Target: Phosphoglycolate phosphatase.
Target sequence: MGYRLIIFDFDGTLADSAAWFAGALNGVARRYGFREIDLAEMARLRGRPNREIMQALKVSPWKLPFIAAHIRKLAAEAAPSIDLFPGVADMLRRLSARGVKVAIVSSNSEAVVRRVLGPELAGLVAHYGCGASIFGKAAKFRQVIRAAGVADADVLSVGDEVRDIEAARKVRLAAGAVTWGYATPEILQAQRPSAMFETTDDVLREAGLCGI
Starting binder sequence: DDFDFDFDEFGDNKKDLKKAARKAIKFLMKEVDKLAKSSKKAGDDEAEEIEQLKKALKKLMKKLEKAKNEDDYFDILENLAEVVWALMELREAQ

Co-folded model of the target and the binder:
Amino acid sequence: MGYRLIIFDFDGTLADSAAWFAGALNGVARRYGFREIDLAEMARLRGRPNREIMQALKVSPWKLPFIAAHIRKLAAEAAPSIDLFPGVADMLRRLSARGVKVAIVSSNSEAVVRRVLGPELAGLVAHYGCGASIFGKAAKFRQVIRAAGVADADVLSVGDEVRDIEAARKVRLAAGAVTWGYATPEILQAQRPSAMFETTDDVLREAGLCGI
Amino acid sequence: DDFDFDFDEFGDNKKDLKKAARKAIKFLMKEVDKLAKSSKKAGDDEAEEIEQLKKALKKLMKKLEKAKNEDDYFDILENLAEVVWALMELREAQ
């Protein structure tokens, strides 16, 4: 059974931003008064809840909103230098060619997302639920589903973190988790997503596209 | 660009997480009010976005006053990150 709409998260799902994130975090450490970490520590912290990360970095928890927002601003400034994961461009083209609608839900602004994608791929995205999610990611999901005019049963959500799976569940969507992003496969599997994807071809197969 | 937050006014005491979060929400309410005044003077039509930020901050203040444990406080702080981000985006749009 195929899907009529696939909603992708952006960072860590389509955009390969992990190496940039580690550098950005250390770049703001002095400003917010927390310790820098090396790549090995960053790898151990990937996919963990923000509470655990803040404790490891010895950051006062009340600074979290300001650190998170500052890092998102740095991500927007770095957008031209961030690559897509291997296979993402081909996946988007093939979904579009087969009439499967694509939406992106992201904390990044639509302008940033479009810059990272480039004009061709950005044009393949039917709906953008981008920018700050002040009423939660689930509200963004409802926004793009309504715009697409599809039933919830025809929607697949694809993300790379536990919170993506949780948000999809709040709106009763099928939740797919990619293993190539920010969270480890072990952390994702513990959440029992509807599907786990090791490659972009796995996403295409779940969407009902045969890879012949 | 940068928000000019005065972090020296915020406490680091763990029992004071509620107090620190309250101060952060109140600070952001003032920043939204400043943005509303700036937007009006420039003739910008961002009234709906600004009203949503005010509503979100009021809702977070209510949640904070009912918060019972660290999980509640971290949930509020994570939601507050979205408000800070939205403020940054609106400031850049001016």
All structures and binding outcomes below are computed predictions; none has been measured.

Problem. The first parent is the starting design. Trial 1 makes the substitution D1N, at the tip of the binder's N-terminal loop. What does removing this charge do?

Solution. Computed binding stays level, so D1 is kept. Neither the aspartate nor the asparagine holds a steady contact with the target. A likely reason is that a side chain with no partner has little to lose when its charge goes.

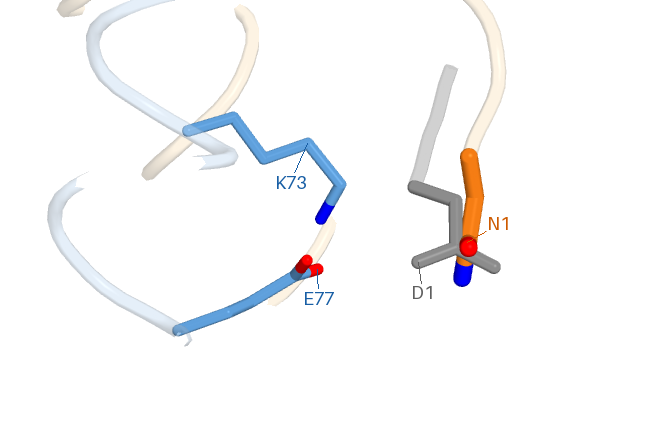
D1N, with the old side chain in gray, the new one in orange and the target's K73 and E77 in blue. These views use one predicted model apiece and draw its polar contacts as dashes; the description keeps to bonds found in a majority of the models.

Problem. Trial 2 makes one substitution in the same parent: L80E, in helix 4 of the binder. How does a charged side chain fare in place of a greasy one?

Solution. It ranks higher than the parent, and L80E is carried forward. Leucine lies against the target's P65, and glutamate still does. Elsewhere, the binder's A20 gains a contact with the target's P61. These small changes don't really explain the gain, but they do suggest that leucine's greasiness is not needed here.

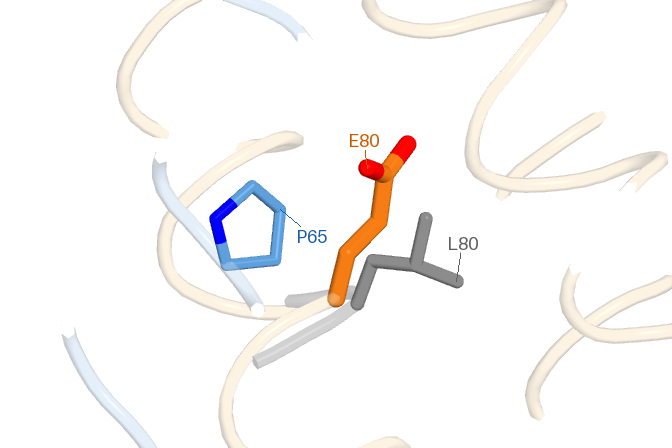
L80E beside the target's P65.

Problem. The parent now carries E80. Trial 3 combines D71N/E78F/E89D, all in helix 4. Two of these alter or remove a charge, and one brings in an aromatic ring. What is the combined effect?

Solution. Computed binding goes down by a large margin, and the parent stands. D71 has a salt bridge with the target's R51, whereas N71 only touches it. F78 reaches the target's N50, M54 and L64, where E78 just grazes N50. D89 gains a salt bridge with the target's R72 and a hydrogen bond to the backbone of A132. The binder also shifts, and its A20, L28 and A56 each lose a contact. The lost charge at 71 may contribute, but the trial cannot separate the three substitutions.

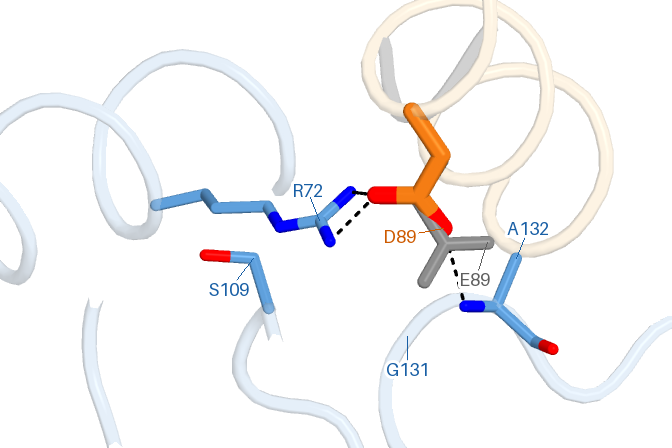
E89D, with the old binder laid onto the new pose, near the target's R72, S109, G131 and A132.

Problem. Trial 4 returns to the E80 parent and makes F3Y/A56Y/E89Q, in the N-terminal loop, helix 3 and helix 4. Do two tyrosines and a neutral glutamine help?

Solution. This version ranks lower, and none of it is kept. In the parent, the backbone of F3 hydrogen-bonds to the target's R31 while its ring rests on H70; Y3 keeps only the H70 contact. Y56 still meets the target's I134 but no longer F135. Q89 gains a hydrogen bond to the backbone of A132. The lost contacts may outweigh that gain, though no single substitution can be blamed.

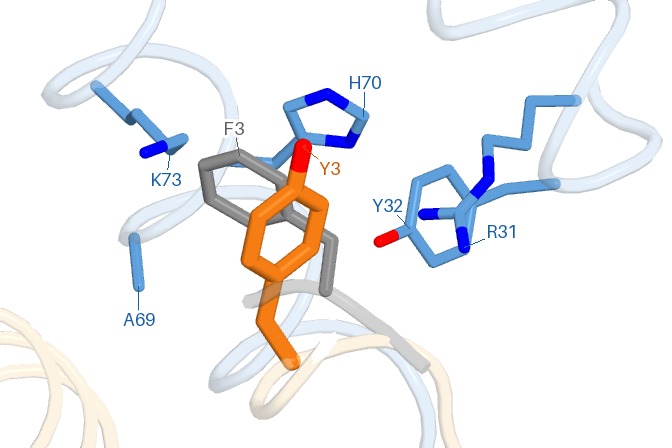
F3Y near the target's R31, Y32, A69, H70 and K73.

Problem. Trial 5 tests E82L alone, in helix 4. Can a greasy side chain of similar size replace this glutamate?

Solution. Computed binding goes down, and E82 stays. The glutamate forms a salt bridge with the target's R72, hydrogen-bonds to the backbone of S133, and touches S133 and I134. Leucine is left with contacts to A132 and S133. The binder's L53 and W85 lose contacts as well. Leucine can make neither a salt bridge nor a hydrogen bond, which probably accounts for much of the drop.

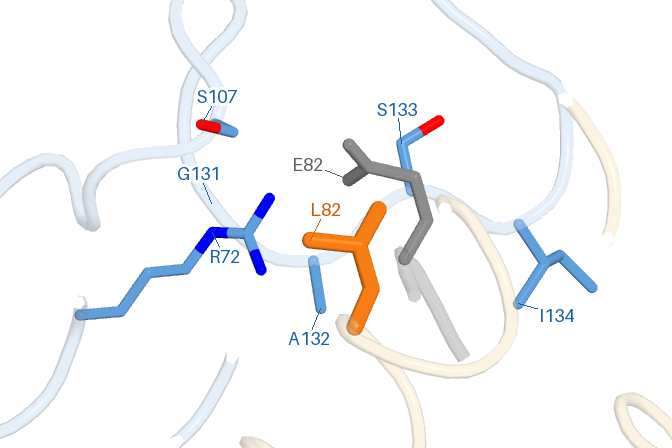
E82L near the target's R72, S107, G131, A132, S133 and I134.

Problem. Trial 6 makes D2F alone, in the N-terminal loop. What happens when this acid becomes an aromatic ring?

Solution. It ranks level with the parent, so D2 is retained. D2 has a salt bridge with the target's K73, and F2 finds no steady partner. Meanwhile the binder's E78 picks up a salt bridge with the target's R163, which may offset the loss.

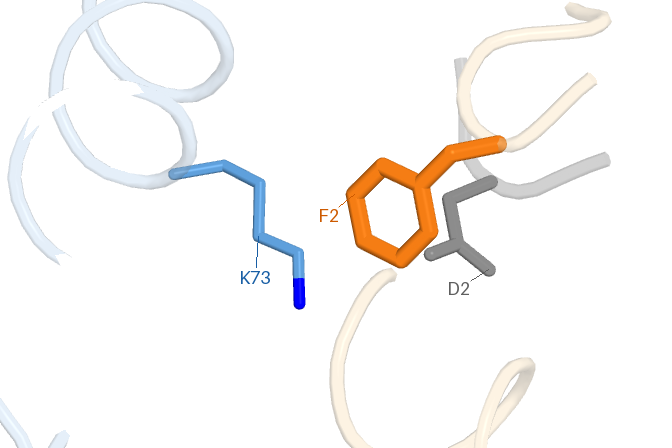
D2F near the target's K73.

Problem. Trial 7 makes F5D/E82D/E92V, in the N-terminal loop and at two points in helix 4. What follows from changing a ring, shortening one acid and removing another?

Solution. The result ranks lower, and the parent is unchanged. F5 loses its contact with the target's F66, since D5 touches nothing steadily. D82 keeps the salt bridge with R72 but not the hydrogen bond to S133 or the contacts with S133 and I134, perhaps because aspartate is shorter. V92 cannot replace E92's salt bridge with the target's K73. The three losses arrive together, so their shares are unknown.

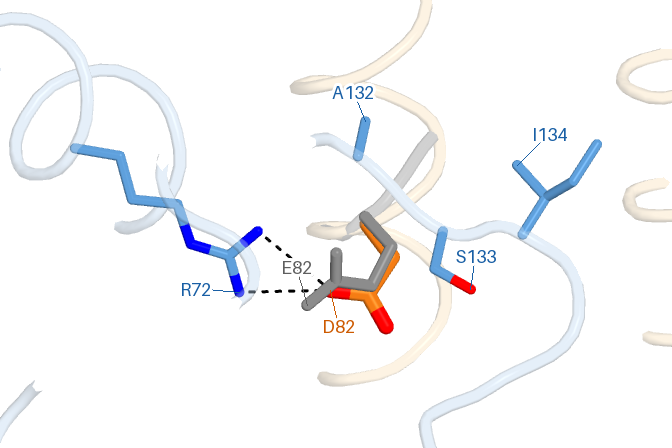
E82D near the target's R72, A132, S133 and I134.

Problem. Trial 8 makes F3H/L17N/V84A, in the N-terminal loop, helix 2 and helix 4. How does the binder fare with these smaller or more polar side chains?

Solution. Computed binding goes down, and the substitutions are dropped. H3 loses the contacts with R31 and H70, N17 merely brushes the target's P61, and A84 only grazes P65 and A69, where V84 rests firmly on P65, F66 and A69. D4 gains a salt bridge with K73 as E92 loses its own. Alanine's smaller size plausibly weakens the contact at 84, but the drop belongs to the set.

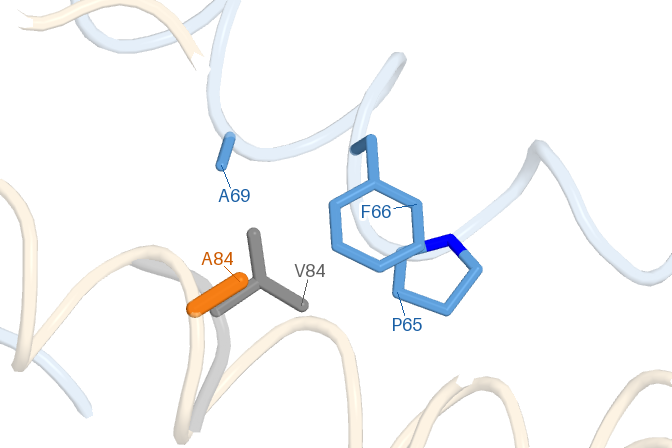
V84A, from the three-part trial with F3H and L17N, near the target's P65, F66 and A69.

Problem. Trial 9 makes F27H/F74V/V84A, one substitution in helix 2 and two in helix 4. What does trimming these greasy side chains do?

Solution. This design ranks far lower, and the parent holds. H27 still meets the target's F66. V74 keeps R51 but loses L64, and A84 again has only faint contacts. The binder shifts, and F5 and F7 lose contacts with F66, Y32 and W62. Less greasy surface is a reasonable explanation, without showing which substitution matters most.

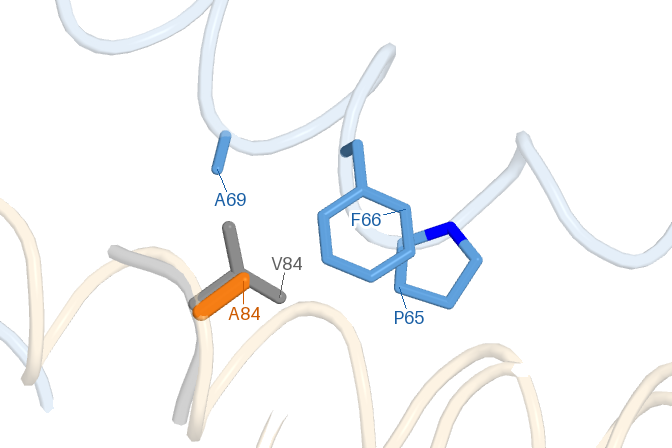
V84A, from the trial with F27H and F74V, near the target's P65, F66 and A69.

Problem. Trial 10 makes F3Q/A86R/E89M, in the N-terminal loop and helix 4. Does the interface tolerate all three?

Solution. Computed binding is about the same, so the parent is kept. Q3 only brushes R31, while R86 and M89 hold no steady contact. The binder shifts: L17 gains the target's M54 and N79 gains I134, while L53, A56 and F74 lose contacts. Gains and losses may roughly cancel.

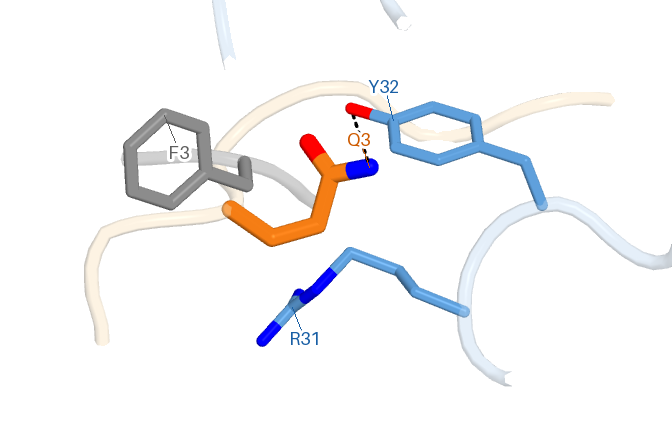
F3Q, with the old binder laid onto the new pose, near the target's R31 and Y32.

Problem. Trial 11 makes L17P/E78F/E80A, in helix 2 and twice in helix 4. The parent still has E80 as its only change from the start. What does this set do?

Solution. It ranks higher, and all three substitutions are carried forward. F78 lies against the target's N50, R51, M54 and L64, where E78 barely reached N50. P17 gives up the contact with P61, and A80 only skims P65. In the shifted pose, A24 meets F66, L28 trades F66 for P65, and D71 touches R51, though A20 and A56 lose contacts. The new ring's greasy contacts are a likely source of the gain, but this is not isolated.

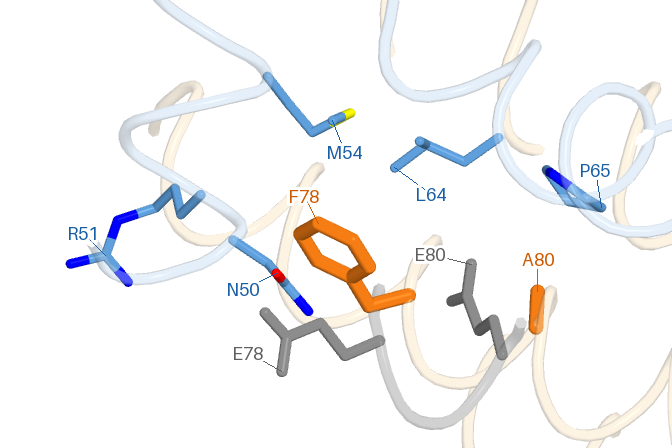
E78F and E80A near the target's N50, R51, M54, L64 and P65.

Problem. The parent now has P17, F78 and A80. Trial 12 makes F74W/A80E/E89D, all in helix 4. Does a larger ring at 74 work alongside the two acids?

Solution. Computed binding goes down sharply, and the parent remains. W74 touches the same residues as F74: R51, M54, Q55, P61 and L64. E80, like A80, barely meets P65. D89 swaps contacts with G131 and A132 for a salt bridge with R72, keeping its hydrogen bond to A132's backbone. In helix 2, A24 and F27 lose F66, and L28 loses P65. Tryptophan's bulk may disturb the fit, but the contacts do not settle it.

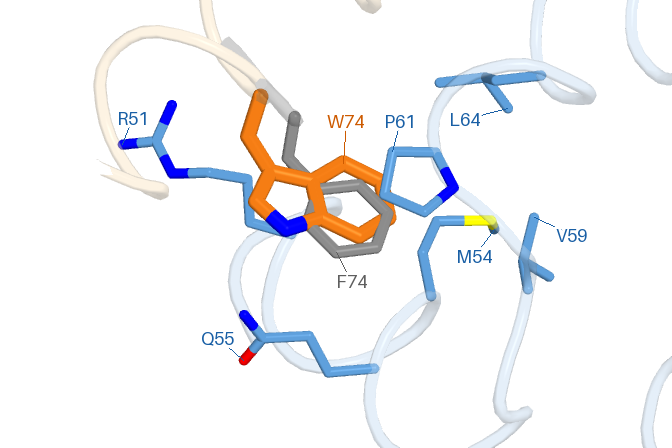
F74W near the target's R51, M54, Q55, V59, P61 and L64.

Problem. Trial 13 makes A21V/F78M/W85Q, in helix 2 and twice in helix 4. Can flexible or polar side chains replace the two rings?

Solution. It ranks far lower, and nothing is kept. M78 holds only L64 of F78's four partners. Q85 touches R72 and A132, but loses W85's hydrogen bond to the backbone of A68 and its contacts with A68 and S107. V21 has no steady contact. E82 gains a salt bridge with R72, evidently not enough to compensate. The lost aromatic contact at 78 is a plausible contributor.

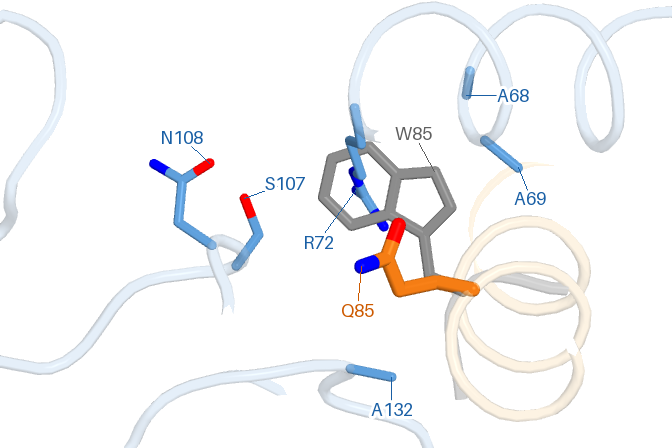
W85Q near the target's A68, A69, R72, S107, N108 and A132.

Problem. Trial 14 makes F74Y/L77M/W85K, all in helix 4, in the parent with P17, F78 and A80. What do a hydroxyl, a flexible side chain and a positive charge do together?

Solution. Computed binding goes up, and all three join the parent. Y74 keeps every contact of F74 and adds a hydrogen bond to the backbone of the target's V59. M77 keeps L77's contacts with P61, W62, L64 and P65. K85 gives up W85's partners for A132, while E82 gains S133 and I134. The polar hydroxyl of Y74 offers a sensible partial reason, though the credit is shared.

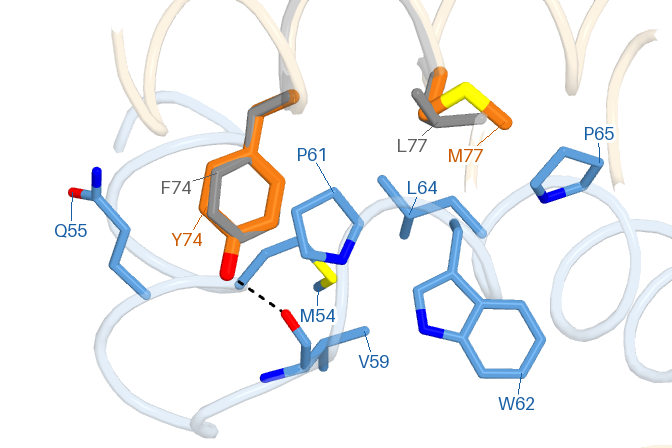
F74Y and L77M near the target's M54, Q55, V59, P61, W62, L64 and P65.

Problem. Trial 15 makes F7Y/A24I/D71N, in helices 1, 2 and 4 of this newest parent. Does the hydroxyl idea carry over to position 7?

Solution. This trial ranks lower, and its parent stands. Y7 keeps Y32, K63 and F66 but loses W62. I24 moves from F66 to W62. N71 keeps D71's contact with R51 and hydrogen bond to Q55, but not its charge. D2 also loses its salt bridge with K73. Lost charge pairing and a poorer fit at 7 may both matter; the trial cannot divide them.

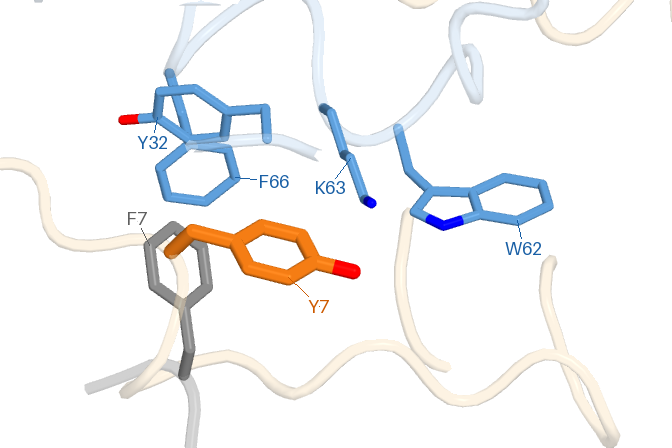
F7Y, with the old binder laid onto the new pose, near the target's Y32, W62, K63 and F66.

The best design overall is the one from trial 14, predicted to rank far above the start. It carries L17P/F74Y/L77M/E78F/L80A/W85K.
Final binder sequence: DDFDFDFDEFGDNKKDPKKAARKAIKFLMKEVDKLAKSSKKAGDDEAEEIEQLKKALKKLMKKLEKAKNEDDYYDIMFNAAEVVKALMELREAQ

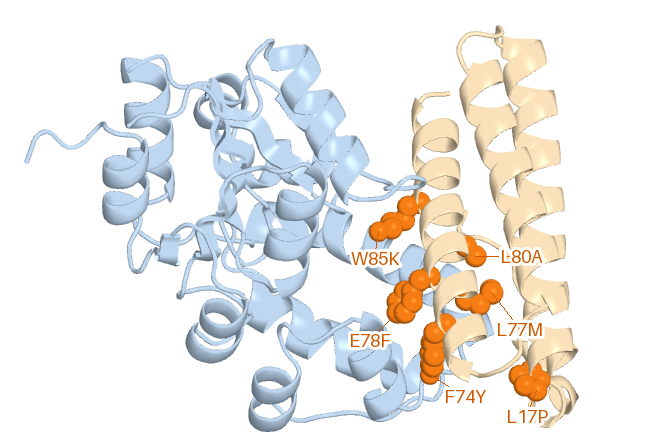
The whole final complex, with the target in pale blue, the binder in pale orange and the side chains that differ from the start as orange spheres.

What the predictions favor is a binder whose helix 4 carries much of the interface. Position 74 suits an aromatic ring, with tyrosine in the best design; valine and tryptophan both appear in sets that fall sharply. Position 78 seems to want phenylalanine against the target's N50, R51, M54 and L64, although it also appears in one poor set. Position 77 accepts leucine or methionine, and 84 favors valine over alanine. Position 82 wants glutamate: leucine fails there on its own, and aspartate sits in a weaker set. Acids at 71 and 92 also look worth keeping, near the target's basic R51, R72 and K73. At 85, lysine is in the best design and glutamine in a poor one, so polarity alone is no guide.

From the N-terminal side, F5 and F7 supply greasy rings to the target's W62 and F66, and replacing either coincides with a loss. Positions 1 and 2 are more forgiving, and leucine is not needed at 80. The main things to avoid are trading E82 for a greasy side chain, shrinking well-packed greasy residues, and assuming that a new salt bridge, such as D89 with R72, will pay for what is lost elsewhere. Most of these lessons come from combined substitutions, so they are leads to test one at a time.